Q: The target is a MaoC-like domain-containing protein, with this sequence: MRNMGTQKPHKSIFKNISDMESALGKELGLTPWSIMDQKRINSFAKTTQDEQWIHIDEKRCVKESPYKHTIAHGFLMLSMCSKIMYDTYEIKQSSMAINYGLDKVRFPNATKAGSKYRGRVSLADFKVIPNGAKYKLNVIIELEGHEKPACVAEFLALAYN

The starting binder is: DEEAERIVRLLEEAFEDGYEYVYLIYDPETGRRLVVPVSEEEYNSMTKDELEDLVLERAEEKR

Predicted starting complex, target first:
């Protein structure tokens, strides 16, 4: 159910890659609440050419959608993880960091337009490699007033010295 | 654990004092996290790199 972690926004800064290892199993950061507004949903719909009525047709959604609202694309919420990671941690002395994949992604709850969301990031795995590290981030997008998150994602990353 | 509870308390204290921008810095020698708040003026007047350098400098002072 709900994580027992802090409710206060914060961001971790690691001087170097090796310092990050000590954060294994710990929360790295929490973003402030942001609003997922209809304008952003419409822009994402146009860009991805996924203009299904459940995302963009407000009048139809009131009448016909089980949510009685337009909702964000699941992939839009996943896409926000990039900004969320940028806002929750940083490795200063790293020449390059790459998000190269995901192990799992789930969308337990729909995000109605106008909802407040925030990202919670923790370090789930860390492995030293030649000239750097491989690590895994658990990213959870929480929705204000809801027990179920909008997105749960396990990101795979590489950082090089 | 004790470290996680300590961080929650320090974050709550910083926000009660009016800070909205709080950073955590890991101390590799102790394994502890240092809580470094910055003012809204600092946050808005500095580049990202300048601000993060300031945060790291303040973390050294707190050791």
């Amino acid at each position: 159910m709900r994580n027992m972690g802090t409710q206060k926004p914060h961001k971790s800064i690691f001087k170097n890659i090796s310092d990050m290892e000590s954060a294994l199993g710990k929360e790295l950061g929490l973003t402030p609440w942001s609003i997922m507004d209809q304008k952003r949903i419409n822009s994402f719909a146009k860009t991805t050419q996924d203009e299904q009525w459940i995302h963009i047709d407000e009048k139809r959604c009131v009448k016909e959608s089980p949510y009685k609202h337009t909702i964000a694309h699941g992939f839009l919420m996943l896409s926000m993880c990039s900004k969320i990671m940028y806002d929750t941690y940083e490795i200063k002395q790293s020449s390059m960091a790459i998000n190269y994949g995901l192990d799992k992604v789930r969308f337990p709850n729909a995000t109605k337009a106008g909802s407040k969301y925030r990202g919670r990031v923790s370090l789930a795995d860390f492995k030293v490699i030649p000239n750097g590290a491989k690590y895994k981030l658990n990213v959870i997008i929480e929705l204000e007033g809801h027990e179920k998150p909008a997105c749960v994602a396990e990101f795979l990353a590489l950082a090089y010295n | 654990d004790e470290e996680a509870e300590r961080i929650v308390r320090l974050l709550e204290e910083a926000f009660e004092d009016g800070y909205e921008y709080v950073y955590l810095i890991y101390d590799p020698e102790t394994g502890r996290r240092l809580v470094v708040p910055v003012s809204e003026e600092e946050y808005n007047s500095m580049t990202k790199d300048e601000l993060e350098d300031l945060v790291l400098e303040r973390a050294e002072e707190k050791r």

All structures and outcomes here are computed predictions, and none has been tested experimentally.

The first candidate is p.Glu12Phe, in the binder's first helix. How does it fare?

A: It comes out behind in the prediction. An aromatic ring replaces an acid, but neither version of the binder is placed reliably on the target, so there are no contacts to explain the difference. The starting design remains the current lead.

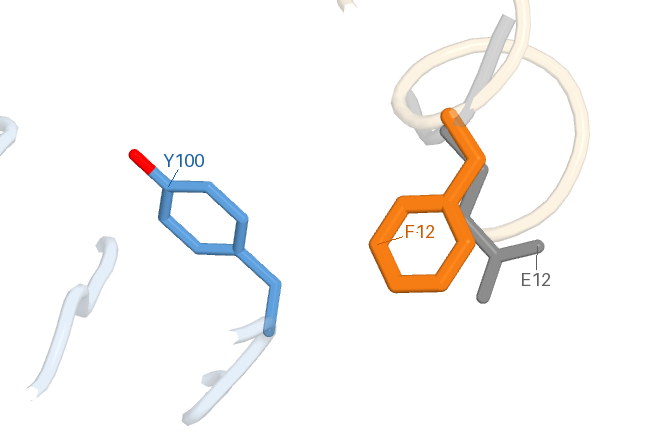
Binder p.Glu12Phe with target Tyr100, the old binder overlaid on the new pose, with the old side chain gray, the new one orange and the target residue blue. Throughout, dashed lines are the polar contacts of just the one model drawn; the text goes by what most predictions agree on, which may be fewer bonds.

Q: What about p.Val8Gln, in the same helix?

A: Computed binding goes up, and this becomes the current lead. The binder now takes a defined position, with its Gln8 against target Thr6. Glutamine is longer and more polar than valine, which may suit the small hydroxyl-bearing residue on this target loop.

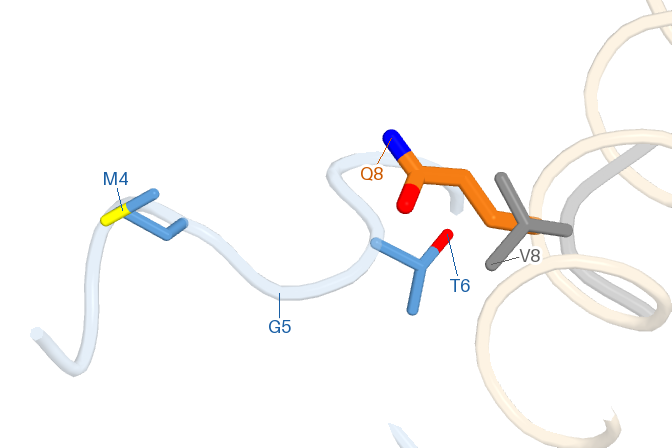
Binder p.Val8Gln with target Met4, Gly5 and Thr6.

Q: With Gln8 in place, what does p.Asp27Phe + p.Lys48Asp do?

A: Predicted binding is about the same, so neither mutation is kept. Binder position 27, in the first strand, has no consistent target partner either way. In the third helix, Lys48 touches target Tyr86 and forms a salt bridge with target Glu90, whereas Asp48 hydrogen-bonds to Tyr86. Binder Glu52 also gains contact with Glu90, and binder Tyr26 trades target Ser22 for Ser12. These gains and losses may cancel.

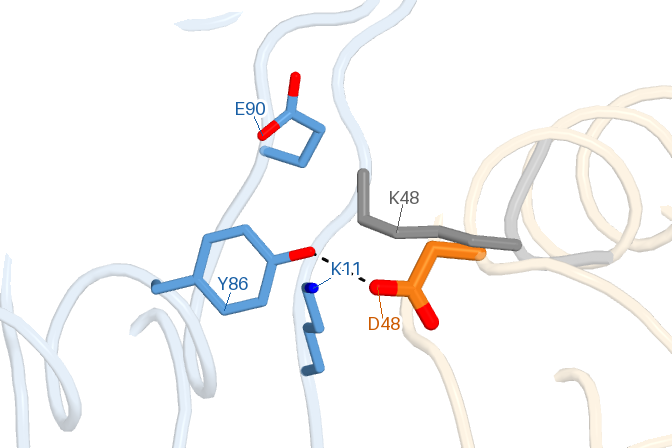
Binder p.Lys48Asp with target Lys11, Tyr86 and Glu90.

Q: How does p.Tyr23Trp + p.Asp49Ala compare with the current lead?

A: It is predicted to bind far worse, and its placement becomes uncertain. In the current lead, Tyr23 on the first strand lies against target Lys11 and Ile13, while Asp49 on the third helix forms a salt bridge with target Lys92. Tryptophan may be too bulky, and alanine cannot pair with a charge, but either mutation could be responsible.

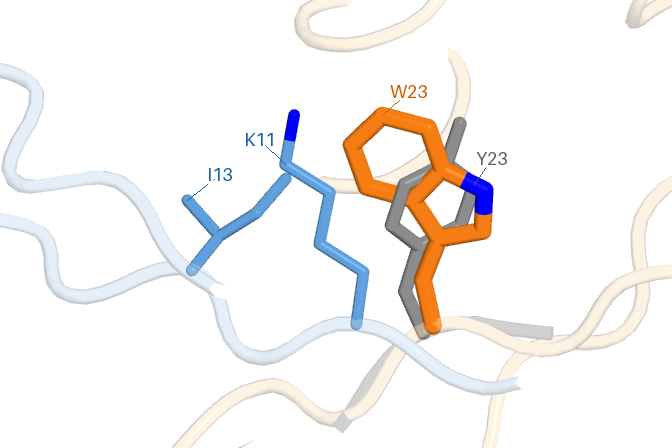
Binder p.Tyr23Trp with target Lys11 and Ile13.

Q: And p.Gly31Tyr + p.Asp53Leu?

A: Computed binding drops sharply, leaving no dependable arrangement on the target. Leucine removes the charge that lets binder Asp53, in the third helix, pair with target Lys92. Binder Gly31, in the second strand, has no regular target contact, though a large ring there could disturb the binder's own fold. The two effects cannot be separated.

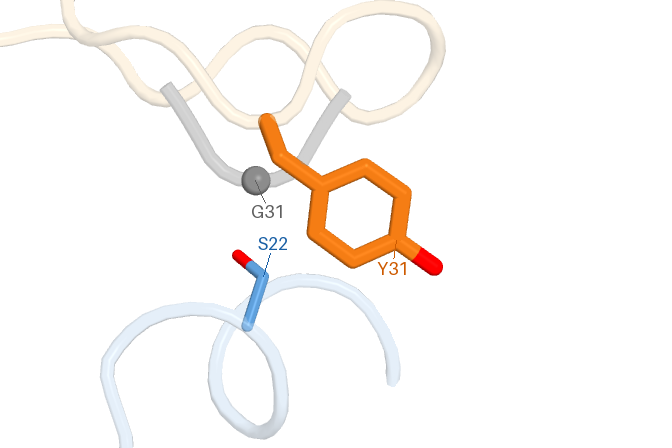
Binder p.Gly31Tyr with target Ser22.

Q: What happens with p.Glu12Ala + p.Phe15Leu, both in the first helix?

A: This candidate falls far behind in the prediction and no longer docks convincingly. In the current lead, Glu12 rests against target Lys8, and Phe15 against both Lys8 and Pro9. Shrinking the two side chains together plausibly takes away much of the helix's contact with that loop.

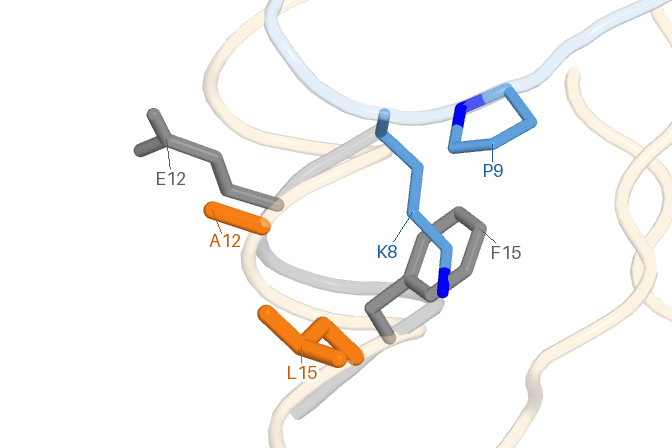
Binder p.Glu12Ala + p.Phe15Leu with target Lys8 and Pro9.

Q: Where does p.Gln8Glu + p.Phe15Gln land?

A: It is inferior by the score. Binder Glu8 still touches target Thr6, and binder Gln15 still reaches target Lys8, but the contact with target Pro9 is gone. Aromatic rings often stack well on proline, so giving that up for no new interaction may be the cost, although the added charge at position 8 could also matter.

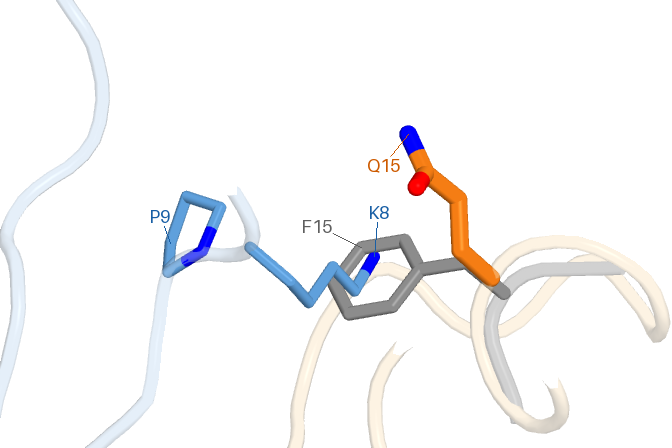
Binder p.Phe15Gln with target Lys8 and Pro9.

Q: What is the effect of p.Glu52Ile, in the third helix?

A: The binder is predicted to bind better, making this the current lead. Its Glu52 touches target Ile13 and forms a salt bridge with target Lys92, but also sits near the negative charge of target Glu90. Ile52 fits against all three. Removing the repulsion and offering Ile13 a hydrophobic partner apparently outweighs the lost salt bridge.

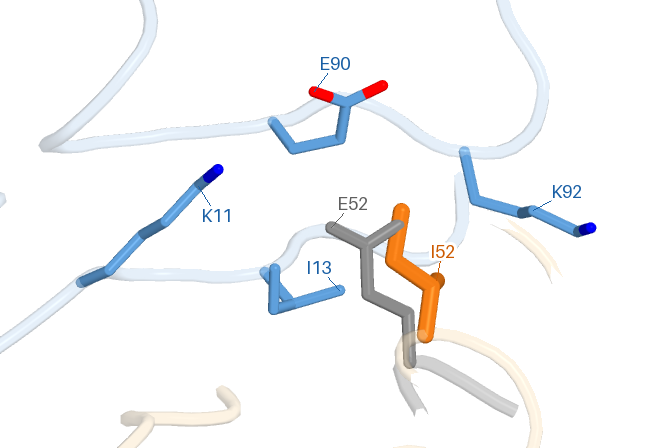
Binder p.Glu52Ile with target Lys11, Ile13, Glu90 and Lys92.

Q: On top of Gln8 and Ile52, how does p.Phe15Lys + p.Asp49Met do?

A: Computed binding goes down steeply, and the binder has no clear placement. Lysine replaces the ring that meets target Lys8 and Pro9, and its positive charge may repel Lys8. Binder Asp49 only grazes target Lys92 in the current lead, which points toward position 15 as the cause without isolating it.

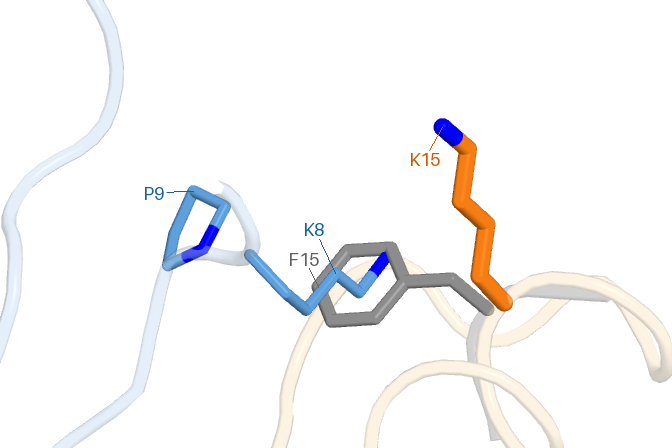
Binder p.Phe15Lys with target Lys8 and Pro9.

Q: What comes of p.Gln8Arg + p.Leu24Val?

A: It is roughly level in the prediction, and the current lead stays. Binder Arg8 makes only slight contact with target Thr6. In the binder's first strand, Val24 does what Leu24 does, touching target His10 and forming backbone hydrogen bonds with target Lys11 and Ile13. That pairing runs through the main chain, and valine is well suited to strands, which may explain the tolerance.

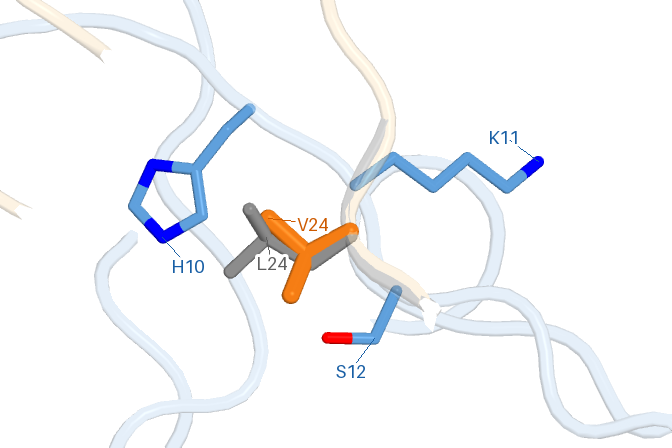
Binder p.Leu24Val with target His10, Lys11 and Ser12.

Q: And p.Phe15Ile by itself?

A: By the score, it is far inferior. Binder Ile15 keeps contact with target Lys8 but misses Pro9, and binder Glu12 loses its own contact with Lys8. Hydrophobicity alone therefore seems insufficient here: the branched side chain gives up the ring's reach and supplies nothing in exchange.

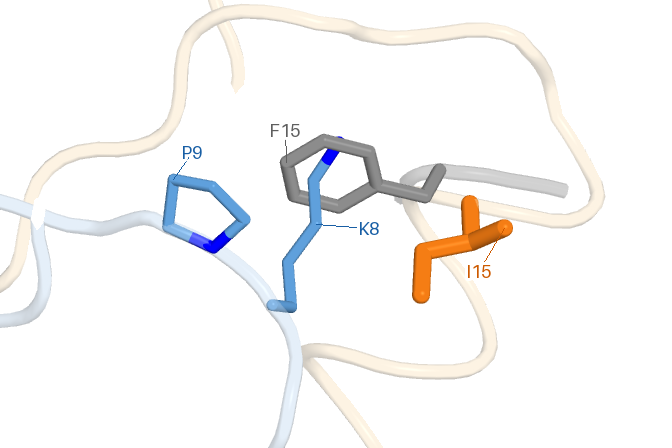
Binder p.Phe15Ile with target Lys8 and Pro9.

Q: How about p.Leu24His + p.Tyr26Met, both in the first strand?

A: Predicted binding is much worse, with no trustworthy docking. Binder Leu24 sits where the backbone pairs with target Lys11 and Ile13, and binder Tyr26 lies against target Phe14, Ser22 and Ala23. Polar histidine may fit poorly beside target His10, where leucine and valine both serve, and flexible methionine may not replace a broad ring. Their individual effects are unknown.

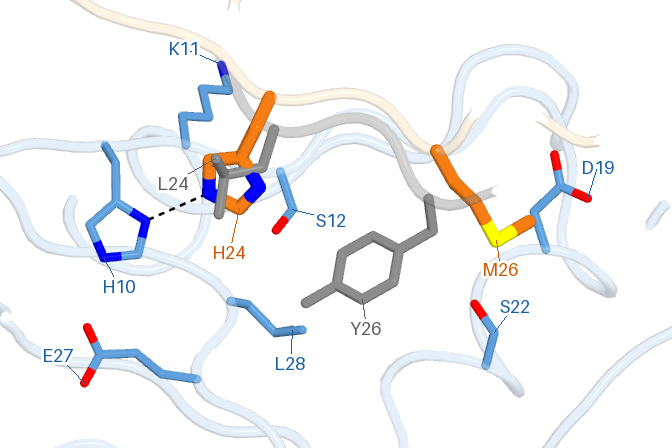
Binder p.Leu24His + p.Tyr26Met with target His10, Lys11, Ser12, Asp19, Ser22, Glu27 and Leu28.

Q: What does the prediction say for p.Ile25Trp + p.Leu56Trp?

A: That candidate comes out far behind. Binder Ile25 in the first strand and Leu56 in the third helix both meet target Ile13, and Leu56 also reaches target Lys15 and Lys92. Trp25 merely brushes Ile13, and Trp56 retains only Lys15. Elsewhere, binder Val55 gains Ile13, binder Leu24 and Tyr26 gain target Ser12, and Tyr26 loses target Ser22. The reshuffling suggests that two large rings crowd the space around Ile13.

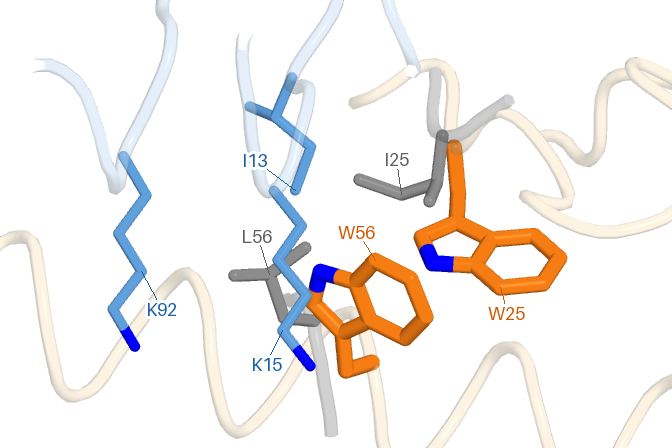
Binder p.Ile25Trp + p.Leu56Trp with target Ile13, Lys15 and Lys92.

Q: And for p.Gln8Arg + p.Leu11Gln?

A: Computed binding falls a long way, and the binder's position is unresolved. Its Leu11, in the first helix, normally nestles among target Thr6, Lys8 and His10, while its Gln8 meets only Thr6. Since Arg8 is tolerated alongside Val24, the likelier cause is making position 11 polar.

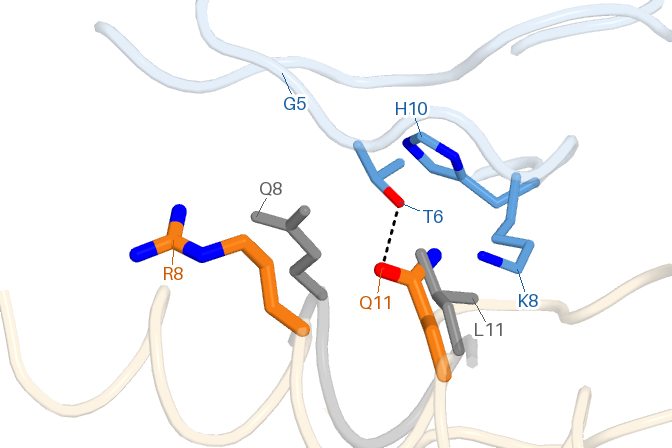
Binder p.Gln8Arg + p.Leu11Gln with target Gly5, Thr6, Lys8 and His10.

Q: How does p.Leu11Thr + p.Ile52Val turn out?

A: It is predicted to bind far worse and cannot be placed reliably. Both binder side chains get shorter, so Thr11 may fall short of target Thr6, Lys8 and His10, and Val52 may cover less of target Ile13, Glu90 and Lys92. This again fits a role for Leu11, though position 52 could contribute.

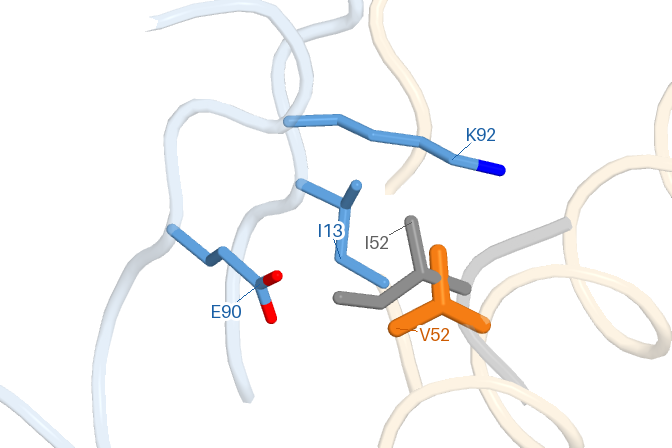
Binder p.Ile52Val with target Ile13, Glu90 and Lys92.

Q: What about p.Ala4Asp + p.Asp27Lys?

A: This pair comes out ahead in the prediction, and both mutations enter the current lead. Asp4, in the binder's first helix, forms a salt bridge with target Lys26, where alanine has no lasting contact. Binder Asp1 now pairs with Lys26 too, while binder Tyr26 loses target Ser22. Position 27 still has no stable target partner, so the new salt bridges are the more apparent explanation, though an indirect effect of Lys27 is possible.

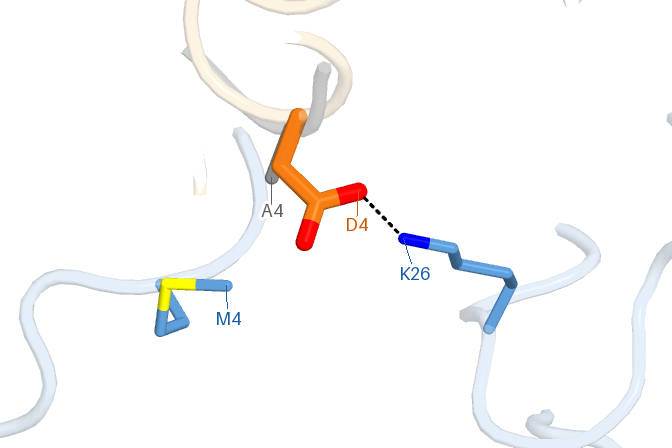
Binder p.Ala4Asp with target Met4 and Lys26.

Q: From there, what does p.Tyr23Ser do?

A: Computed binding goes down heavily, and the docking becomes doubtful. Serine is probably too small to replace the binder ring that lies along target Lys11 and Ile13. The earlier candidate with tryptophan also trails, suggesting that tyrosine's size suits this spot, although that one carries a second mutation.

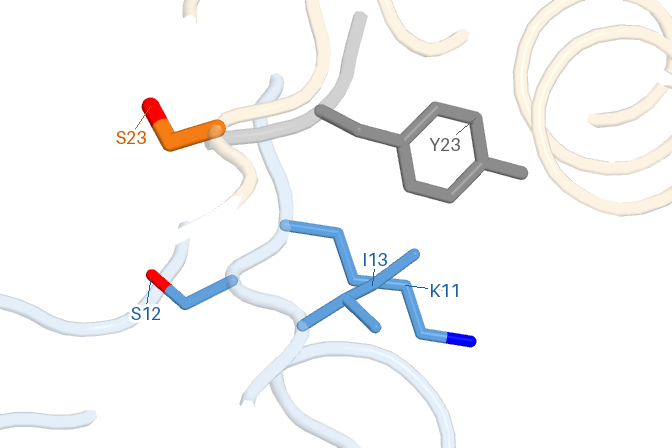
Binder p.Tyr23Ser with target Lys11, Ser12 and Ile13.

Q: How does p.Phe15Glu + p.Ile25Val compare?

A: It is superior by the score and becomes the current lead. Binder Glu15 gives up target Pro9 but stays against target Lys8 and adds a salt bridge to it. Binder Tyr19 gains a backbone hydrogen bond to Lys8, while binder Glu12 loses contact there. Val25 only skims target Ile13, but binder Val55 now meets Ile13, and binder Leu56 picks up target Lys15. Charge pairing may supply what leucine, glutamine, lysine and isoleucine cannot at position 15, though Val25 may share the credit.

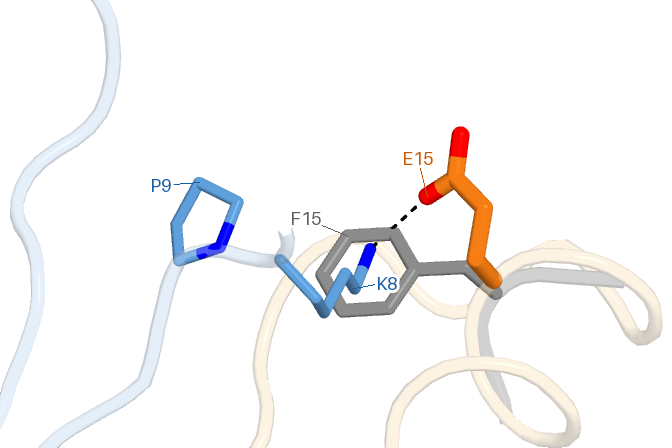
Binder p.Phe15Glu with target Lys8 and Pro9.

Q: And p.Glu20Arg + p.Asp53Asn?

A: It is predicted to bind worse, so neither mutation is kept. Binder Asn53 makes a hydrogen bond to target Lys92 in place of a salt bridge, and binder Val55 loses target Ile13. Binder position 20, in a loop, only grazes target Lys8 either way, but arginine brings a like charge near it. Both mutations plausibly reduce the attraction to the target's lysines.

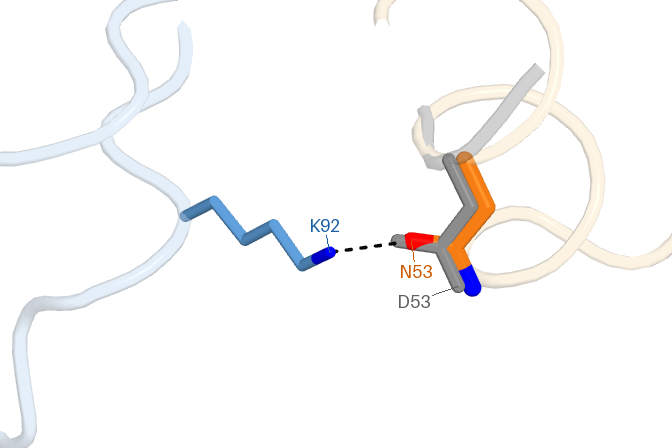
Binder p.Asp53Asn with target Lys92.

Q: Which design is best overall?

A: The one carrying p.Ala4Asp + p.Val8Gln + p.Phe15Glu + p.Ile25Val + p.Asp27Lys + p.Glu52Ile. It is predicted to bind far better than the start, with a confidently modelled interface.

Its sequence is: DEEDERIQRLLEEAEEDGYEYVYLVYKPETGRRLVVPVSEEEYNSMTKDELIDLVLERAEEKR

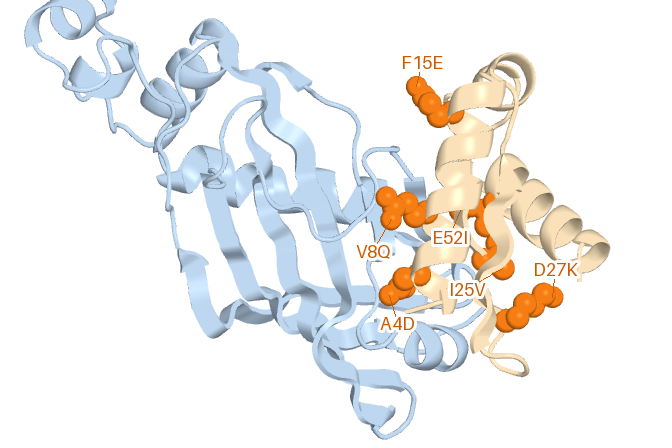
The whole final complex, with the target pale blue, the binder pale orange and the side chains that differ from the start as orange spheres.

Q: What does this target want from a binder?

A: The predictions favor a binder strand paired with the target's, through backbone hydrogen bonds from binder Val22 and Leu24 to target Lys11, and from Leu24 to Ile13. Position 24 appears to accept leucine or valine. Beside it they favor rings: binder Tyr23 against target Lys11 and Ile13 and, less certainly, binder Tyr26 against target Phe14, Ser22 and Ala23. Medium-sized hydrophobic side chains suit binder positions 52, 55 and 56 around target Ile13, as leucine does at position 11 against target Thr6, Lys8 and His10.

Around this core, the predictions favor acids facing the target's lysines: binder Asp1 and Asp4 for Lys26, Glu15 for Lys8, and Asp53 for Lys92. Binder Lys48 pairs with target Glu90 but seems replaceable. Gln8 first gives the binder a defined placement, although it is not among the final design's main contacts.

They argue against an acid at binder position 52 beside target Glu90, serine at 23, and removing the ring at 15 without a compensating interaction. On the evidence of paired mutations only, they also disfavor polar residues at 11, tryptophans at 25 and 56, and losing the negative charge at 53.